Researcher: The target is a DUF433 domain-containing protein from the Terrabacteria group: MQVEDHFNFLRPDDIRLQGSRIGIETILYEYLFRARTPEEIANYTSLTLEQVYATILYYLHNKEAVGQYITEGLEWGEKMREEQRRNPSTVHKKIRKLRAERDARRKADANPVSL

The starting antibody Fv is: VH: QVQLVQSGAEVKKPGASVKVSCKGSGYTFTGYFMHWVRQAPGQRLEWIGEIYPGNGTTRYNQKFKGRVTLTVDISASTAYMELSSLRSEDTAVYYCARENGQLDAFDIWGQGTLVTVSS VL: DVVMTQSPLSLPVTPGEPASISCRSSQSLLYIFFGPKVNWYLQKPGQSPQLLIYGDSNRFSGVPDRFSGSGSGTDFTLKISRVEAEDVGVYYCMQILPNTVTFGQGTKVEIK

Here is the predicted structure of the unmutated complex.
């Protein structure tokens, strides 16, 4: 049984655990950057401990390539979050506009009109 | 040609169980998630759960947890959904659907199986 | 739980005219690397759902180019540039999460 048998290699930048949509980068981020234990990661991801250890072993055998894989994933995720912040929903914009108009009317109505 | 073919319509009484089959052909059965989705008359699509035939991993919509069991027969390339303790609200068309991991989408659907629960 | 909210729920259209359907997710991603992706399905009368758009904006094989998807974050749109009679049915948006799948309520498109 090879360690790679635990993974589904969909694309060079998309390696997932068999039977999961969780990628190796998610596991390795928690392990390497948040210093979580393999047990905590298994609980967090609903993966088996074997799957988590297989991922860590794969990283240890391929540190440079997998390190670059994680770095590229982090950069992509930040780009996506920045795009979300710059393109707020049209519905939210409309709600904010309607709220501002109501508040302006309320302020105008509160001002006494000359007797 | 990739195809999902489901078992025929069922009529059940409240409290009974039903088991719907979904046979996959034209693809590697163990390499794709199989999903079950239902649709009550005039209602939205509702996800029931999934199974990965390659290792048997299942996930269920919490609404159905405890009443639904998903299984596979790899040698027959067939998935099964069993729903127990049937109620009239379970009357629906039940679909199987294949998830293509390259698309993160359901690219092939079965024809649907009508399950009618009536007193 | 994630909620996918579609608007409108009913969309009568005149053949040849454009149509637009929106879909909003109640939540963003649970994981750093997993961006929300929205799929669109059409269920024609008496048929199983069929995939139209995956990954927000990619047409599935055989889908006419009058269908287009767009959006990002929590807001997504399906557009039909010129509605044809064969386009009637119920349109569903869908989001796959690591452990769950959620559909929108559906938008019934019909010829008026």
């Amino acid at each position: 049984m090879q360690v790679e048998d635990h993974f589904n290699f969909l694309r060079p930048d998309d390696i997932r655990l068999q039977g999961s949509r969780i990628g190796i980068e998610t596991i390795l981020y928690e392990y390497l950057f948040r210093a979580r234990t393999p047990e905590e990661i298994a609980n967090y991801t609903s993966l088996t401990l074997e799957q988590v250890y297989a991922t860590i072993l794969y990283y240890l055998h391929n540190k440079e390539a997998v390190g670059q894989y994680i770095t590229e994933g982090l950069e992509w995720g930040e780009k996506m979050r920045e795009e979300q912040r710059r393109n707020p929903s049209t519905v939210h914009k409309k709600i904010r506009k309607l709220r501002a108009e109501r508040d302006a009317r309320r302020k105008a109505d509160a001002n006494p009109v000359s007797l | 040609q990739v195809q999902l073919v489901q078992s025929g319509a069922e009529v059940k009484k409240p409290g009974a169980s039903v088991k719907v089959s979904c046979k996959g052909s034209g693809y590697t059965f163990t390499g794709y998630f199989m999903h079950w989705v239902r649709q009550a008359p005039g209602q939205r699509l509702e996800w029931i759960g999934e199974i990965y035939p390659g290792n048997g991993t299942t996930r269920y919509n919490q609404k159905f947890k405890g009443r639904v069991t998903l299984t596979v027969d790899i040698s027959a390339s067939t998935a099964y959904m069993e729903l127990s303790s049937l109620r009239s609200e379970d009357t629906a068309v039940y679909y199987c659907a294949r998830e293509n991991g390259q698309l993160d989408a359901f690219d092939i659907w079965g024809q649907g199986t009508l399950v009618t629960v009536s007193s | 739980d994630v909620v996918m909210t579609q608007s409108p729920l009913s969309l009568p259209v005149t053949p040849g005219e454009p149509a637009s359907i929106s879909c909003r997710s109640s939540q963003s991603l649970l994981y750093i690397f997993f961006g929300p992706k929205v799929n669109w399905y059409l269920q024609k009368p008496g048929q199983s759902p069929q995939l139209l758009i995956y990954g927000d904006s990619n047409r599935f094989s055989g889908v006419p180019d009058r269908f287009s998807g767009s959006g990002s974050g929590t807001d997504f749109t399906l557009k039909i540039s010129r509605v044809e009679a064969e386009d009637v049915g119920v349109y569903y948006c869908m989001q796959i999460l690591p452990n769950t799948v959620t559909f929108g309520q559906g938008t019934k498109v019909e010829i008026k």

Modeller: All structures and binding effects here are computed estimates, and none has been tested experimentally.

Researcher: Numbering each chain sequentially, what do heavy Q102→E and light L97→D do?

Modeller: They are predicted to diminish binding sharply. Heavy Q102 in CDR-H3 hydrogen-bonds to target L10 and R11, and the backbone of light L97 in CDR-L3 bonds to target R21. The mutant cannot be placed reliably, and neither mutation can be singled out.

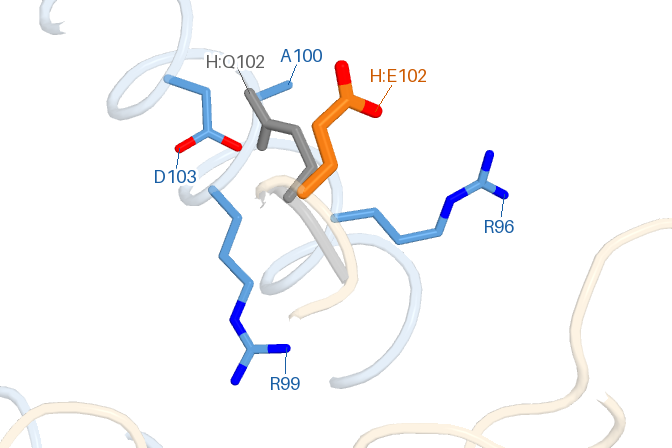
Heavy Q102→E with the old binder overlaid on the new pose, showing the old side chain in gray, the new in orange, and target R96, R99 and D103 in blue. In every panel, a dashed line is a polar contact in that particular model; the text counts only contacts that most of the models share.

Researcher: What about heavy N55→S with light F33→N?

Modeller: That is a large predicted loss. Heavy N55 in CDR-H2 bonds to the target Q18 backbone, while light F33 in CDR-L1 rests against target E25, Y29, G73 and L74. Removing a ring from that helical surface may be costly, but the mutant's pose is too uncertain to tell.

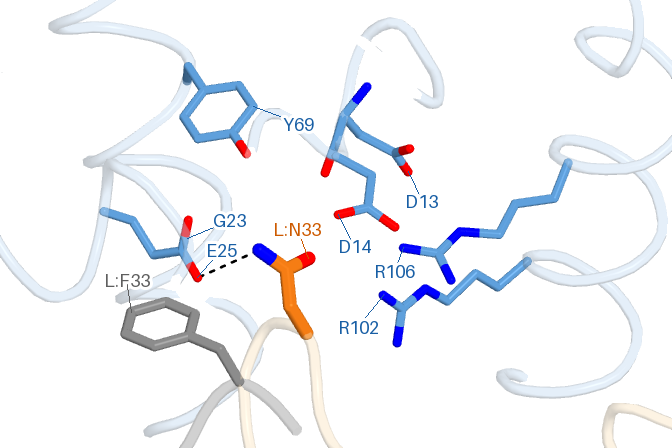
Light F33→N, overlaid on the new pose, with target D13, E25 and Y69.

Researcher: And heavy Y52→Q with heavy G101→I?

Modeller: Predicted binding is greatly reduced. Heavy Y52 in CDR-H2 lies against target Q18 and G19 and hydrogen-bonds to the former, whereas heavy G101 in CDR-H3 only grazes target L10 and R16. No dependable pose emerges to separate the lost ring from the added bulk.

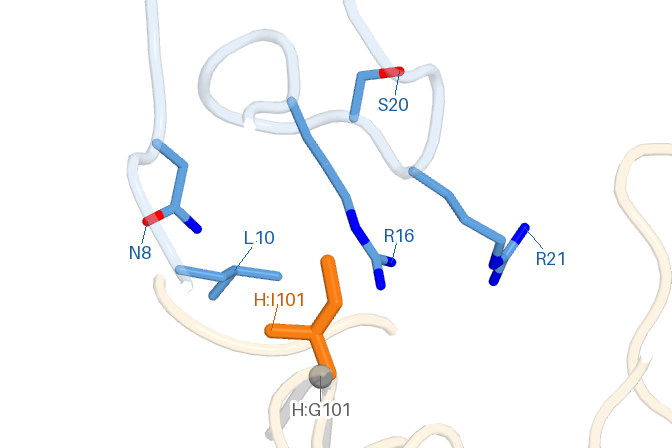
Heavy G101→I, overlaid on the new pose, with target N8, L10 and R16.

Researcher: How does heavy Y52→N fare with light G35→K?

Modeller: This mutant is predicted to bind far worse, so the starting design stands. It removes the same tyrosine and adds a long, charged side chain where CDR-L1 brushes target W76. Its placement is uncertain, leaving the cause unresolved.

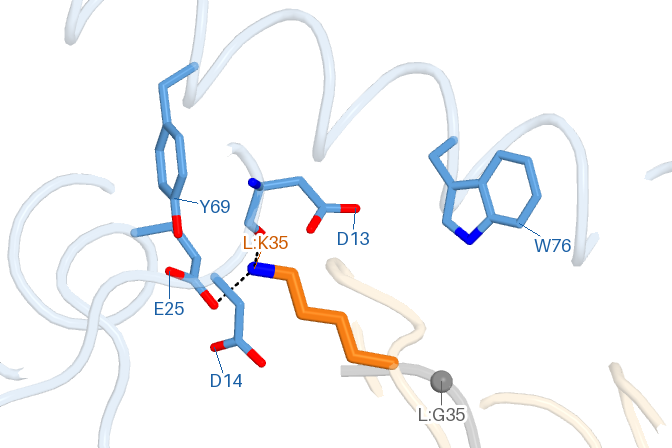
Light G35→K with target E25, Y69 and W76.

Researcher: What does heavy G101→Q do alone?

Modeller: It is predicted to boost binding. Where glycine hardly reaches the target, glutamine lies against L10 and hydrogen-bonds to N8 and the S20 backbone. Its length and polar tip appear to suit this partly polar space. This becomes the best design so far.

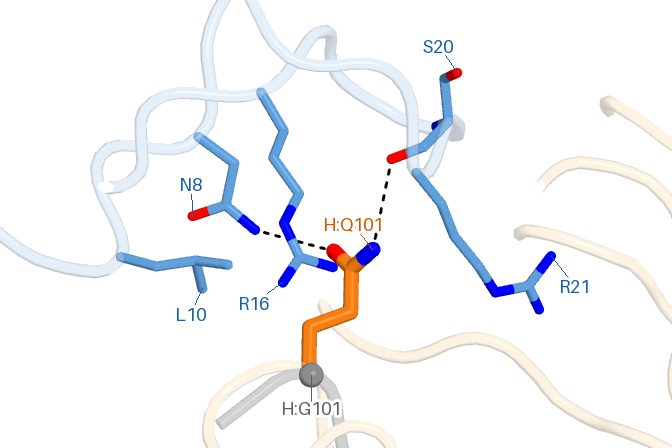
Heavy G101→Q with target N8, L10 and S20.

Researcher: Building on that, what about heavy T58→I and light I96→V?

Modeller: Predicted binding is improved, and both are carried forward. Heavy position 58 has no lasting target contact either way, and light position 96 stays against target R21. The pose shifts, with heavy F33 gaining contact with that arginine and heavy H35 losing its hydrogen bond to it. These contacts do not clearly explain the gain.

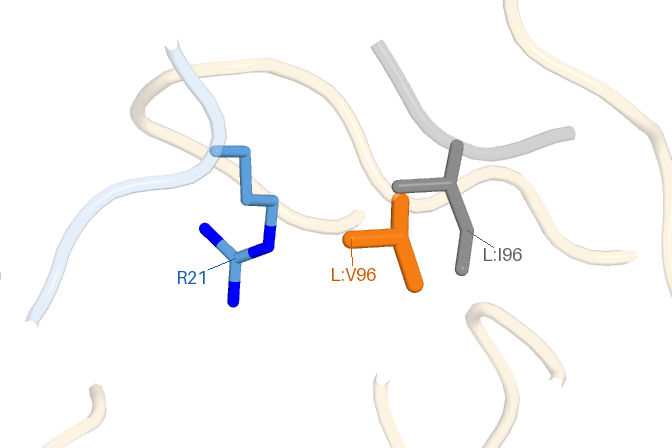
Light I96→V with target R21.

Researcher: What happens with heavy F106→L?

Modeller: Predicted binding is essentially unchanged, and the mutation is not kept. Neither side chain at this CDR-H3 position steadily touches the target. Heavy H35 regains its bond to target R21, with no evident benefit.

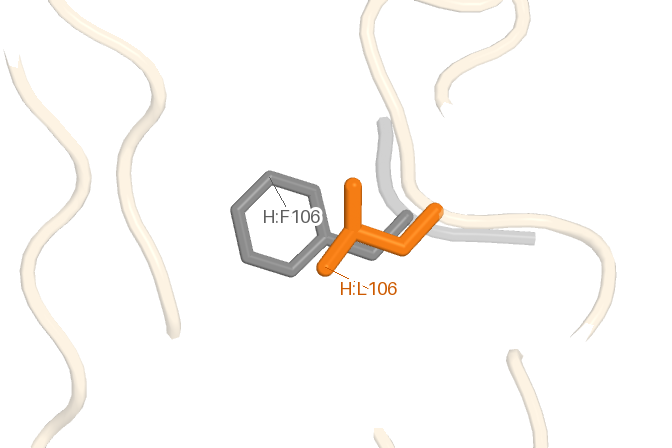
Heavy F106→L, with no target residue close enough to show.

Researcher: And heavy R59→S?

Modeller: The result is a predicted loss. This CDR-H2 arginine bonds to the target G19 backbone, although it sits near the like charge of target R21. Serine makes no steady contact, suggesting that the bond is worth more than relief from the repulsion.

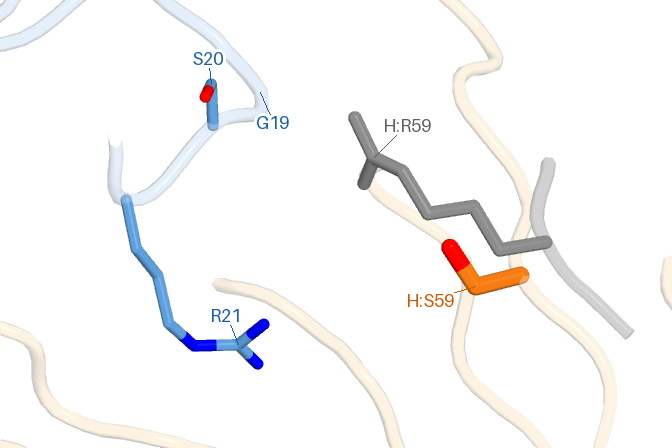
Heavy R59→S with target G19, S20 and R21.

Researcher: How about heavy F33→D with heavy D104→E?

Modeller: Predicted binding falls steeply, with no trustworthy pose. Heavy F33 in CDR-H1 covers target G19, S20 and R21, and heavy D104 in CDR-H3 forms a salt bridge with target R16. Trading the ring for a charge, lengthening the acid, or both could be responsible.

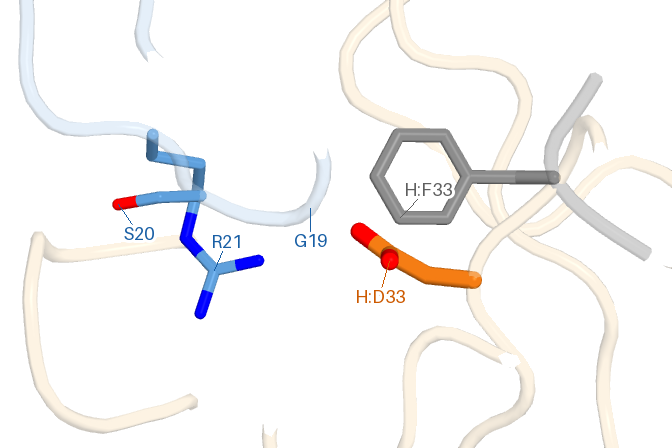
Heavy F33→D with target G19, S20 and R21.

Researcher: What comes of heavy Q101→L with light L97→D?

Modeller: The mutant is predicted to bind worse. Heavy L101 still touches target L10 but cannot make glutamine's bonds to target N8 and S20. Light position 97 also loses its backbone bond to target R21. Either loss could matter.

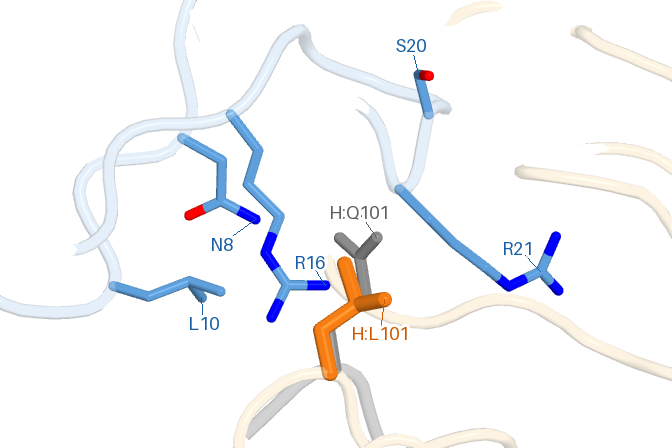
Heavy Q101→L with target N8, L10 and S20.

Researcher: In CDR-L1, what do light I32→V and light F33→I do?

Modeller: They are predicted to diminish binding. Both positions let go of target Y29, and light I33 sits against target G73 and W76, giving up E25 and L74. New contacts elsewhere, including a salt bridge from light K37 to target D103, apparently do not compensate for the smaller side chains.

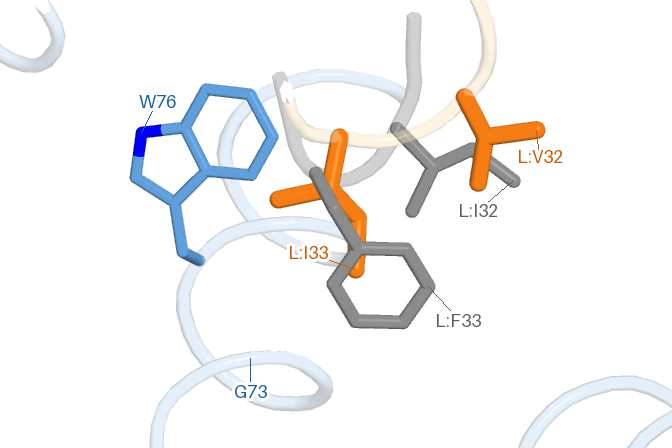
Light I32→V and F33→I, overlaid on the new pose, with target G73 and W76.

Researcher: And heavy T57→Q with heavy E99→W?

Modeller: Predicted binding is reduced. Heavy Q57 gains a hydrogen bond to target Q51, where threonine only skims target G19. However, heavy W99 in CDR-H3 replaces a salt bridge to target R21 with packing alone. The pose shifts and heavy Y52 loses target Q18, so the cost may extend beyond the missing charge.

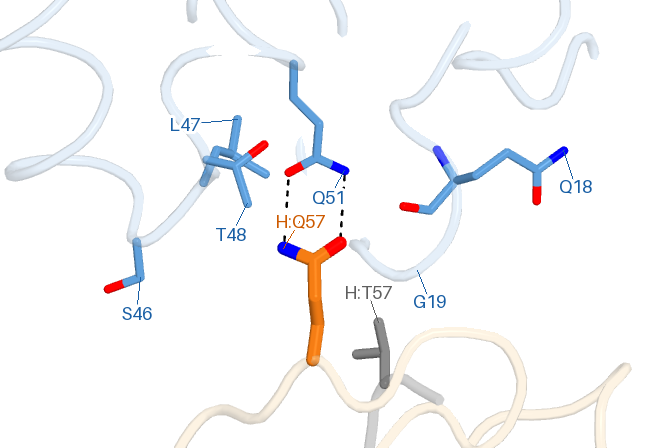
Heavy T57→Q with target Q18, G19 and Q51.

Researcher: What about heavy R59→H with light F33→Y?

Modeller: This pair gives a predicted loss. Histidine, like serine, drops the bond to target G19. Light Y33 keeps target E25 and G73 and gains a backbone bond to target R102, but loses Y29 and L74. In the shifted pose, light I32 also leaves target Y29. Either mutation could account for the result.

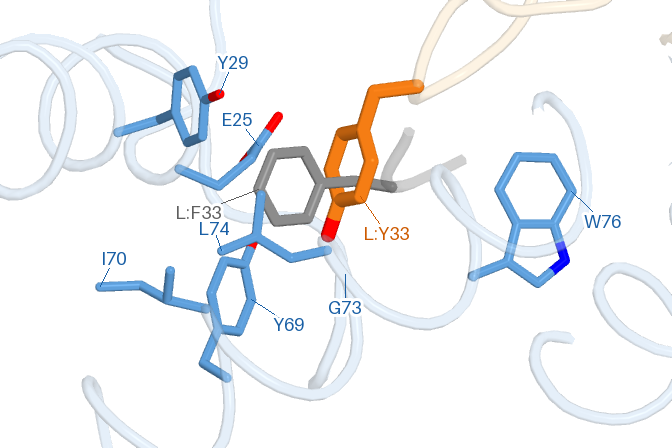
Light F33→Y with target E25, Y29, G73 and L74.

Researcher: How does heavy F33→H fare alone?

Modeller: It is predicted to bind worse. Histidine keeps target G19 but loses S20 and R21, and farther away light F33 loses target Y29. The larger, less polar phenylalanine ring probably seats this target loop better.

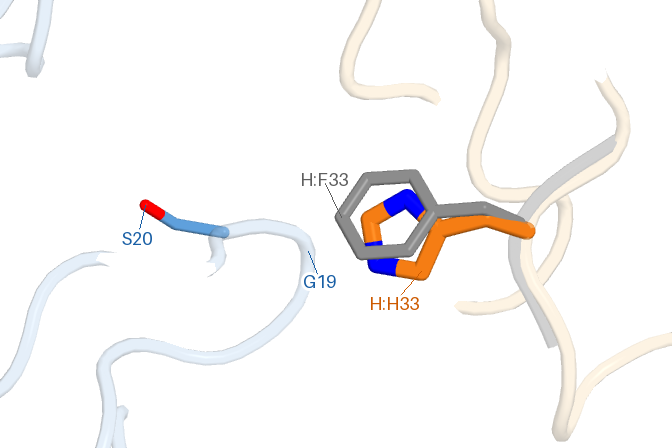
Heavy F33→H, overlaid on the new pose, with target G19 and S20.

Researcher: And heavy Q101→I?

Modeller: That brings a large predicted loss. Isoleucine retains contact with target L10 but forfeits the bonds to target N8 and S20. Neighboring heavy Q102 also loses hydrogen bonds to target L10 and R11. Branching close to the backbone may disturb the loop, which would fit the milder loss of the mutant with leucine here.

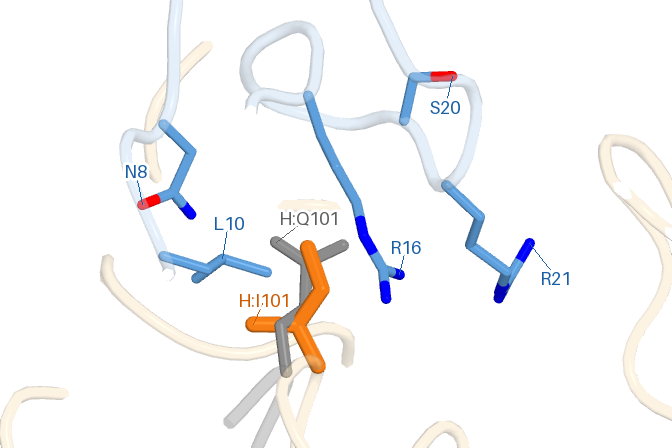
Heavy Q101→I with target N8, L10 and S20.

Researcher: What do heavy Q102→E and light G35→F do together?

Modeller: They give a predicted gain, making this the best design so far. Heavy E102 gives up target L10 but turns a hydrogen bond with target R11 into a salt bridge. Light F35 reaches target M80, where glycine has no steady contact. As the pose shifts, light Y31 engages target Y44 and T45, and the light I32 backbone bonds to target R81. Charge pairing and nonpolar packing may both help, but neither is isolated.

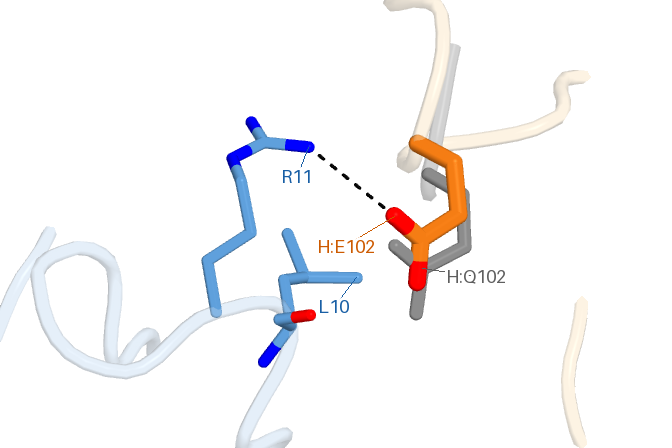
Heavy Q102→E with target L10 and R11.

Researcher: From there, what about light F35→D with light L97→D?

Modeller: Predicted binding is reduced. Light D35 touches target W76 instead of M80, the pose shifts, and light I32 loses its bond to target R81. Light D97 keeps the backbone bond to target R21. The lost ring is a plausible cause, though every mutant containing light L97→D is predicted to bind worse.

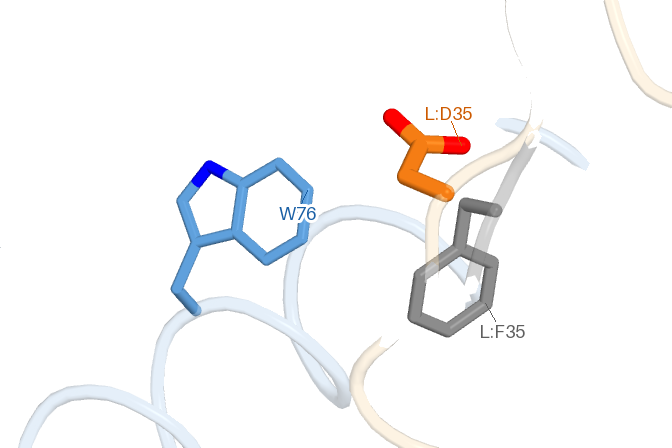
Light F35→D, overlaid on the new pose, with target W76.

Researcher: Which design is best overall?

Modeller: The one with heavy T58→I, G101→Q and Q102→E, plus light G35→F and I96→V. It is predicted to bind far better than the start, with a confidently modelled interface.

Its sequence is: VH: QVQLVQSGAEVKKPGASVKVSCKGSGYTFTGYFMHWVRQAPGQRLEWIGEIYPGNGTIRYNQKFKGRVTLTVDISASTAYMELSSLRSEDTAVYYCARENQELDAFDIWGQGTLVTVSS VL: DVVMTQSPLSLPVTPGEPASISCRSSQSLLYIFFFPKVNWYLQKPGQSPQLLIYGDSNRFSGVPDRFSGSGSGTDFTLKISRVEAEDVGVYYCMQVLPNTVTFGQGTKVEIK

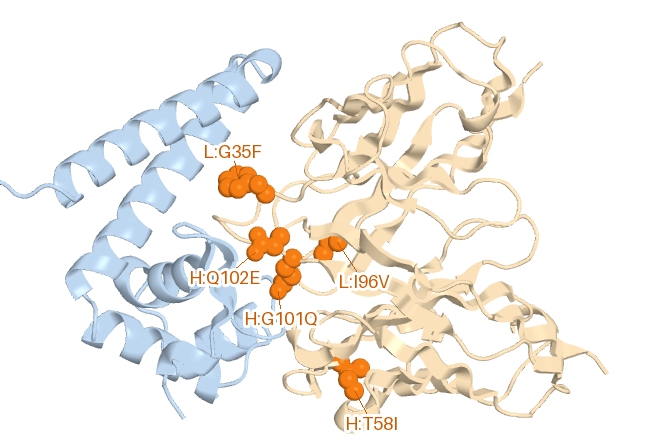
The final complex, with the target pale blue, the binder pale orange and side chains that differ from the start as orange spheres.

Researcher: What does this target want from a binder?

Modeller: The predictions favor acids facing its arginines: heavy E50 and E99 at target R21, heavy D104 at R16, and heavy E102 at R11. Along the target loop from Q18 to R21, they favor the rings of heavy F33 and Y52, with hydrogen bonds from heavy N55 and R59 and the light L97 and P98 backbones. Against the target's helices, they favor the large aromatic or nonpolar side chains of light Y31, I32, F33 and F35.

Single mutations give the clearest support to a long, polar glutamine at heavy 101, phenylalanine at heavy 33 and arginine at heavy 59. The other preferences rest on paired mutations or contacts alone. The predictions argue against aliphatic side chains at heavy 101 and, less certainly, against replacing the other interface rings, removing the charge at heavy 99, or putting aspartate at light 97.